# Mutating a minibinder against a Pedomonas LptA/OstA family protein

Target, the LptA/OstA family protein (possibly one domain of it): MRWWLAAMTAMAVSGGTVLGAQAAQAQGISALKRHDTNATIDVNADRIEVRDRENLALFQGNVKVDQADMTLEANTVRVYYDRGQAESLVIQRIDANGNVRLTSPSERAVGNYGIYDVRQRQITLVGNVRLTKGDSTLNGDRLQVNLESGVMRLDGAPAVAGQSSSRVTGRFVVPPRDDQTNSQ

Starting minibinder, 94 residues: SEEEERERRRRFLELMEEFQERIRQLGNEELEREFNRFLRAFRRYMRAVEDDDDDDDDFFDDDEEFEFFRNIFMDFAERYGDLGDFDDFLRFLQ

The site spanned target strands bearing nonpolar patches (Tyr113, Ile115, Val126, Val151) among charged residues, plus a loop from Ala157 to Ser164. The binder faced it with helix 2, helix 3 and the loop between them.

All structures and mutational effects described here were computed, not measured. Each trial mutated the template, the best binder up to that point, and was compared with it.

## Trial 1: p.Phe59Pro + p.Phe60Glu

If these loop mutations were made, binding would probably be compromised. Binder Phe59 had packed against target Gln144, Asn146, Val151 and Arg153, while Phe60 only grazed the surface. The variant had no reliable placement, possibly because proline constrains the backbone and neither replacement offers an aromatic face. The template was kept.

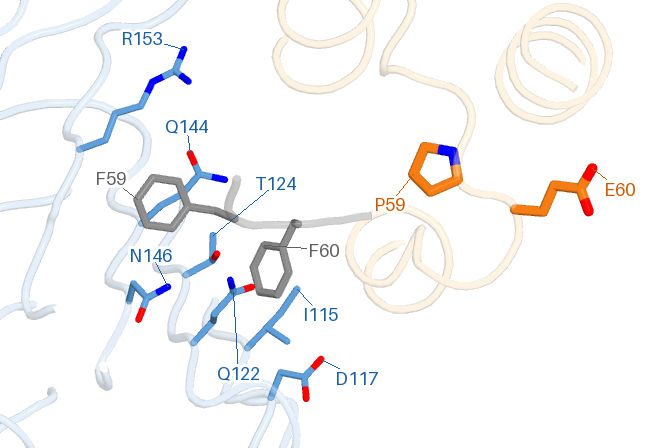
Mutations p.Phe59Pro + p.Phe60Glu laid onto the template's pose near target Gln122, Gln144 and Asn146, with old side chains gray, new ones orange and target residues blue. In every panel, a dashed line is a polar contact in that particular model; only those that persist from model to model count as bonds in the text.

## Trial 2: p.Arg43Tyr + p.Arg44Ile

Once this helix 2 pair was introduced, the binder was predicted to bind more loosely. Both arginines had lain against target Val160, and binder Arg44 had formed a salt bridge with target Asp141. The variant's position became uncertain, leaving the responsible mutation unclear, and neither was retained.

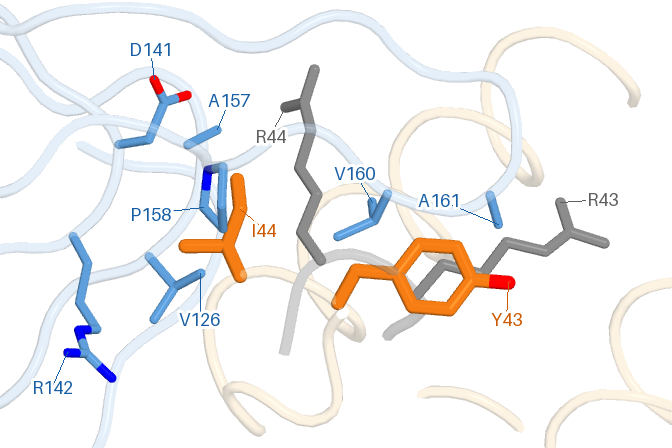
Mutations p.Arg43Tyr + p.Arg44Ile near target Asp141, Pro158 and Val160.

## Trial 3: p.Asp51Glu + p.Phe59Glu + p.Phe60Tyr + p.Phe68Lys

My read on this set was a probable large loss in affinity. Binder Phe68, in helix 3, had rested on target Asp95, Tyr113 and Ile115; binder Asp51 had no steady partner. Putting charges at both 59 and 68 plausibly spoiled nonpolar packing. No dependable complex emerged, and the template stood.

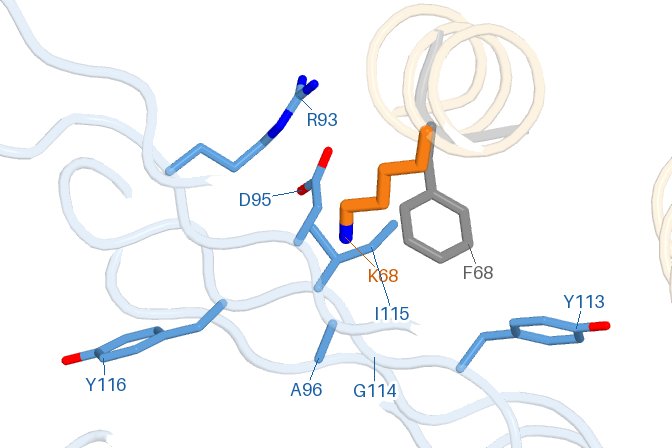
Mutation p.Phe68Lys laid onto the template's pose near target Asp95, Tyr113 and Ile115.

## Trial 4: p.Arg40Thr + p.Asp58Tyr + p.Glu65Tyr + p.Asp75Leu

With these installed, the design was predicted to be a far inferior binder and could not be placed with confidence. Binder Arg40 and Asp58 had touched target Gln163 and Gln122. In helix 3, Glu65 and Asp75 had paired with target Arg142 and Arg78, so removing those charges may have contributed. The set was discarded.

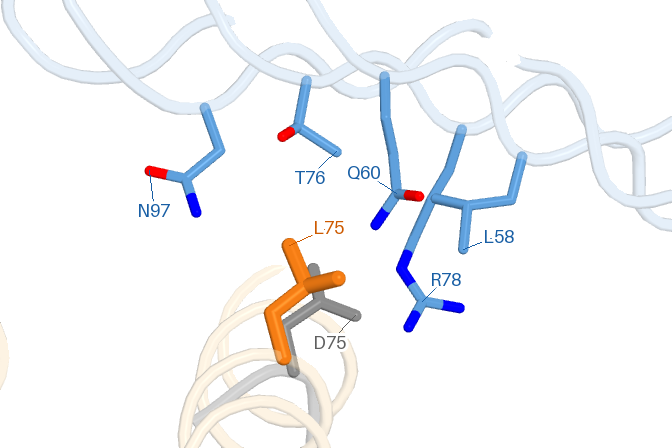
Mutation p.Asp75Leu laid onto the template's pose near target Thr76, Arg78 and Asn97.

## Trial 5: p.Arg40Lys + p.Glu64Ala

If this pair were adopted, binding would probably be about unchanged. Binder Lys40 packed on target Gln163 as arginine had. In helix 3, Ala64 removed a negative charge near target Asp117 but only brushed that surface. Binder Phe59 gained a backbone hydrogen bond to target Asn146, while Ile72 lost target Tyr113. These shifts may have offset one another, and the template stayed.

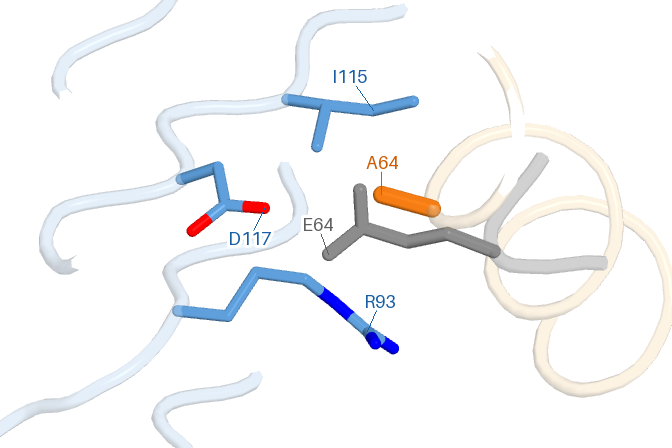
Mutation p.Glu64Ala near target Arg93, Ile115 and Asp117.

## Trial 6: p.Phe60Tyr + p.Asn71Tyr

Once both tyrosines were in place, the modelled binding was much looser. Binder Asn71, in helix 3, had packed on target Arg78 and hydrogen-bonded to Tyr80. A bulky ring might not fit that polar spot, though the loop mutation could also have mattered. The variant lacked a credible pose and was dropped.

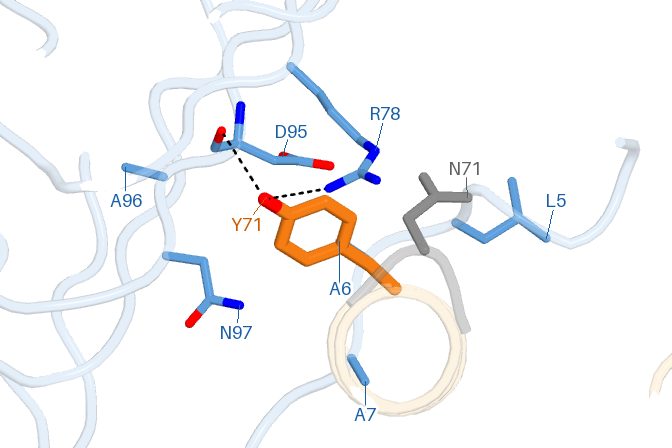
Mutation p.Asn71Tyr near target Arg78, Asp95 and Asn97.

## Trial 7: p.Glu64Ala + p.Met74Glu

I read this helix 3 pair as a probable gain in affinity. Binder Ala64 now packed on target Asp117, where glutamate had brought a like charge, and its backbone hydrogen-bonded to target Arg93. Position 74 had no steady contact before or after. Since Ala64 had also appeared in the neutral trial 5, relieved repulsion alone did not clearly explain the gain. This variant became the template.

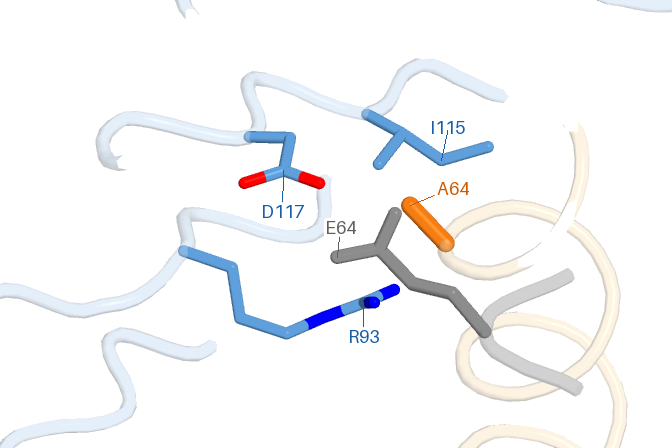
Mutation p.Glu64Ala beside target Arg93, Ile115 and Asp117.

## Trial 8: p.Arg44Lys + p.Phe60Tyr

With these conservative mutations installed, the design was expected to be an inferior binder. In this template, binder Phe60 packed broadly across target residues including Gln144, Val151 and Arg153, where an added hydroxyl might fit poorly. Lys44 preserved the charge that had paired with target Asp141, yet the binding position was unresolved. Neither mutation was kept.

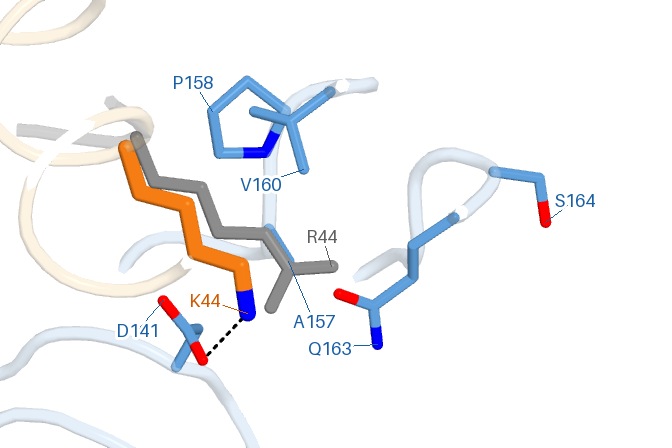
Mutation p.Arg44Lys near target Asp141, Pro158 and Val160.

## Trial 9: p.Arg44Ser + p.Phe60Glu + p.Asp61Glu + p.Phe66Val

If these were made, binding would probably suffer. The set removed binder Arg44's charge and Phe60's ring, and lengthened Asp61, whose backbone had bonded to target Gln122; Phe66 had no steady contact. Lost loop packing was one possible cause, but no trustworthy pose was available to show it. The template remained.

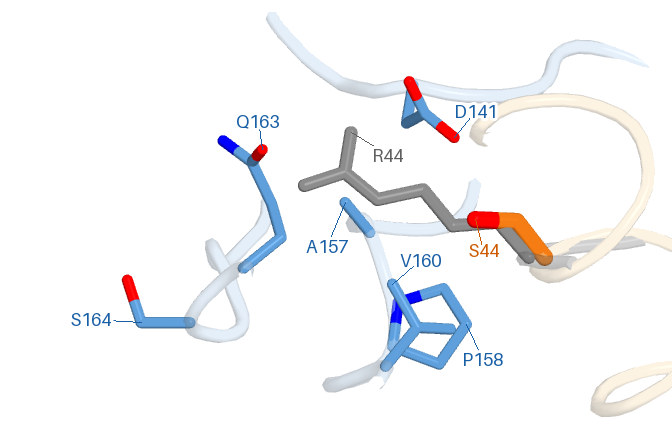
Mutation p.Arg44Ser laid onto the template's pose near target Asp141, Pro158 and Val160.

## Trial 10: p.Phe68Leu + p.Ile72Val

Once this pair was adopted, the binder was predicted to bind much more tightly. Binder Leu68 kept target Asp95, Tyr113 and Ile115 and added Gly114, while Val72 kept target Asn97 and reached Tyr113.

Binder Phe38 also met target Tyr113, and Glu74 gained a salt bridge with target Arg51, although binder Asp52 lost one with Arg153. The smaller, still hydrophobic side chains may together have let helix 3 seat better on the strands. Both were carried forward.

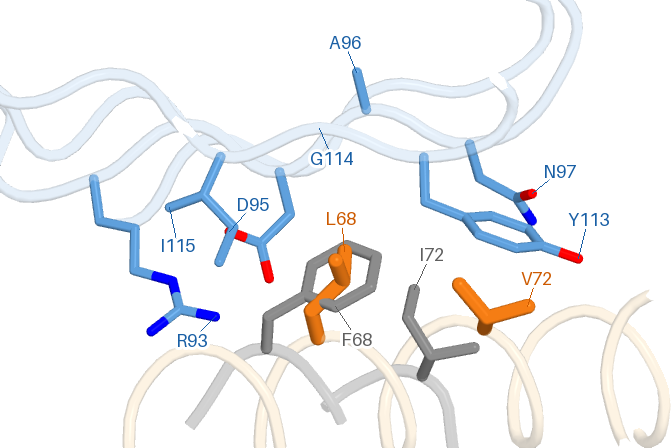
Mutations p.Phe68Leu + p.Ile72Val near target Asn97, Tyr113, Gly114 and Ile115.

## Trial 11: p.Arg47Gln + p.Ala64His + p.Glu67His + p.Leu68Phe

My reading here was a likely steep drop in affinity. The binder shifted: His64 touched target Ile115, Asp117, Gln122 and Thr124 but lost the backbone bond to Arg93, which His67 hardly reached. Binder Phe68 lost target Gly114, and Gln47 lost a hydrogen bond to target Ala159. Extra bulk at 64 and 68 may have displaced helix 3. The template was retained.

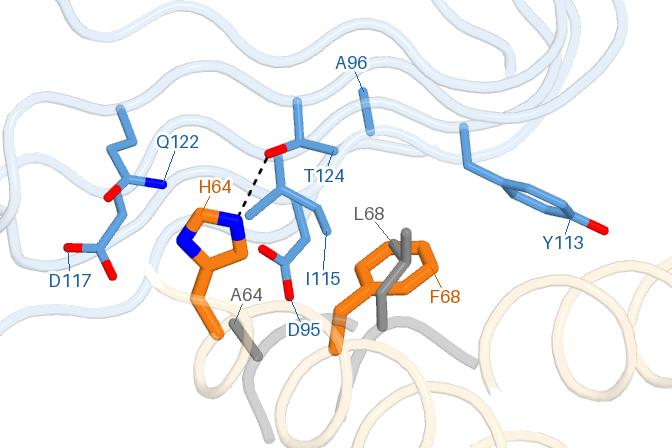
Mutations p.Leu68Phe + p.Ala64His near target Tyr113, Ile115, Asp117 and Thr124.

## Trial 12: p.Ala64Gly + p.Leu68Met

With this pair installed, the computed outcome was a much poorer binder with no well-defined pose. Binder Ala64 had bonded to target Arg93, and Leu68 had covered the Tyr113 to Ile115 stretch. Glycine tends to destabilize helices and methionine is more flexible than leucine, so either could have loosened the fit. Both were set aside.

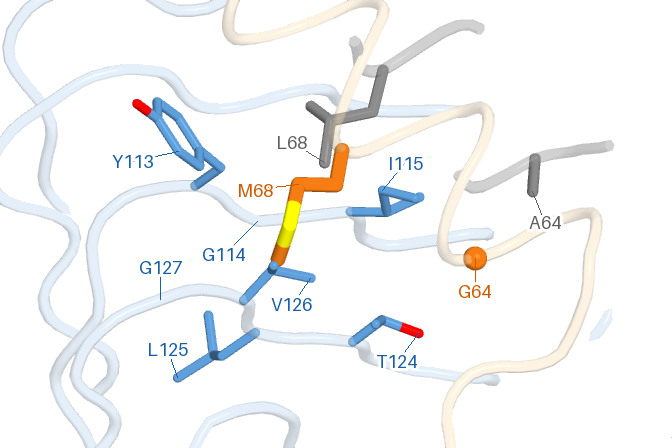
Mutations p.Leu68Met + p.Ala64Gly laid onto the template's pose near target Tyr113, Ile115 and Val126.

## Trial 13: p.Asp58Met + p.Glu67Gln + p.Leu68Thr + p.Val72Thr

If these were introduced, binding would probably be severely compromised. Binder Asp58 and Glu67 had contacted target Gln122 and Arg93, while Leu68 and Val72 shared target Tyr113. Threonines would bring hydroxyls into that nonpolar packing, a plausible reason the variant found no convincing placement. The template was unchanged.

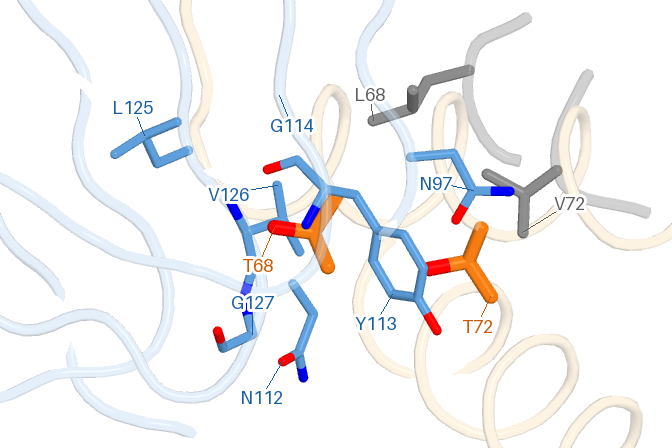
Mutations p.Leu68Thr + p.Val72Thr laid onto the template's pose near target Asn97, Tyr113 and Gly114.

## Trial 14: p.Asn71Asp + p.Glu74Asn

Once these were made, the predicted binding was far weaker and the pose uncertain. Binder Asn71 had hydrogen-bonded to target Tyr80 and Asp95, and Glu74 had bridged target Arg51 and Arg78. Aspartate at 71 would lack a side-chain donor and could repel Asp95, while asparagine at 74 could form no salt bridge. The pair was not kept.

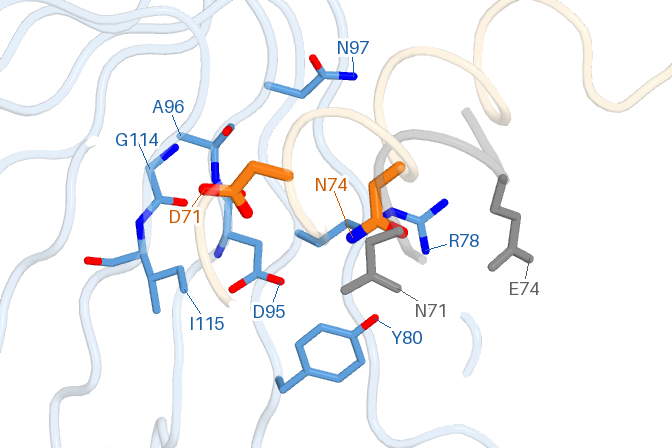
Mutations p.Asn71Asp + p.Glu74Asn laid onto the template's pose near target Arg78, Tyr80 and Asp95.

## Trial 15: p.Phe59Trp + p.Phe60Ala

I took this loop pair to mean a probable large loss in affinity. Binder Phe59 had packed on target Gln144 and Val151, whereas Phe60 made only glancing contact in this template. The larger ring may have fitted badly, or Phe60 may have supported the loop's shape. No reliable arrangement distinguished these possibilities, and the template stood.

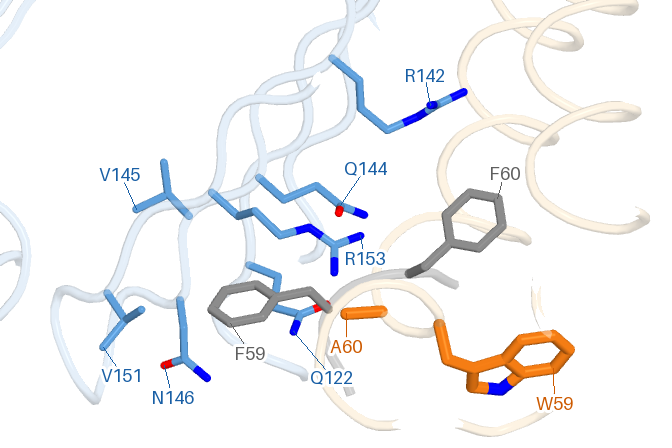
Mutations p.Phe59Trp + p.Phe60Ala laid onto the template's pose near target Gln144, Val151 and Arg153.

## Trial 16: p.Ala41Thr + p.Arg44Asn + p.Arg47Ala + p.Asp53Gln

With these helix 2 mutations installed, the design was predicted to be a superior binder. Binder Thr41 packed on target Tyr113, which alanine had only skimmed, and on Val126. Asn44 gave up the salt bridge to target Asp141 but hydrogen-bonded to target Gln163, which binder Arg40 and Arg43 also engaged anew.

Binder Ala47 still touched target Pro158, without the bond to Ala159, and Gln53 had no steady contact. No mutation could be credited alone, but the Asp141 bridge appeared dispensable in this combination. The set was adopted.

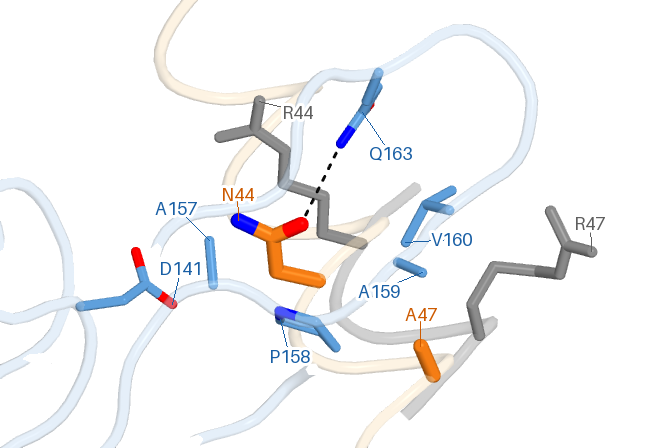
Mutations p.Arg44Asn + p.Arg47Ala near target Asp141, Pro158 and Gln163.

## The resulting design

The best design combined the mutations of trials 7, 10 and 16. It had a confidently modelled interface and was predicted to bind far better than the start.

Final sequence: SEEEERERRRRFLELMEEFQERIRQLGNEELEREFNRFLRTFRNYMAAVEDDQDDDDDFFDDDAEFELFRNVFEDFAERYGDLGDFDDFLRFLQ

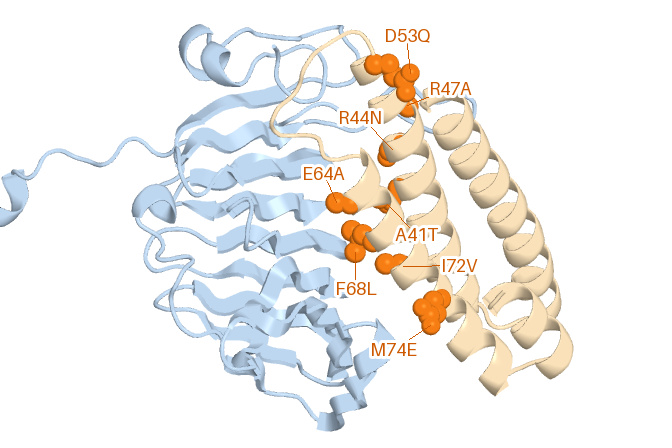
The whole final complex, with the target pale blue, the binder pale orange and side chains differing from the start as orange spheres.

## What this target wanted

The predictions favored compact hydrophobic side chains over target Tyr113 to Ile115: binder Leu68 and Val72, with Phe38 and Thr41 also on Tyr113. Around them, they favored small Ala64 near target Asp117, neutral Asn71 bonding to target Tyr80 and Asp95, and binder acids at 65, 67, 74 and 75 facing target Arg142, Arg93, Arg51 and Arg78. The target's Pro158 to Gln163 loop accepted binder Asn44 and Ala47 alongside Arg40 and Arg43.

They also favored keeping binder Phe59 and Phe60, since every variant that altered either fared worse. They disfavored variants with polar, charged or flexible replacements at 68, a return to phenylalanine there, histidine or glycine at 64, tyrosine or aspartate at 71, or loss of the acids facing target arginines. Because mutations always came in groups, these preferences remained inferences from combinations.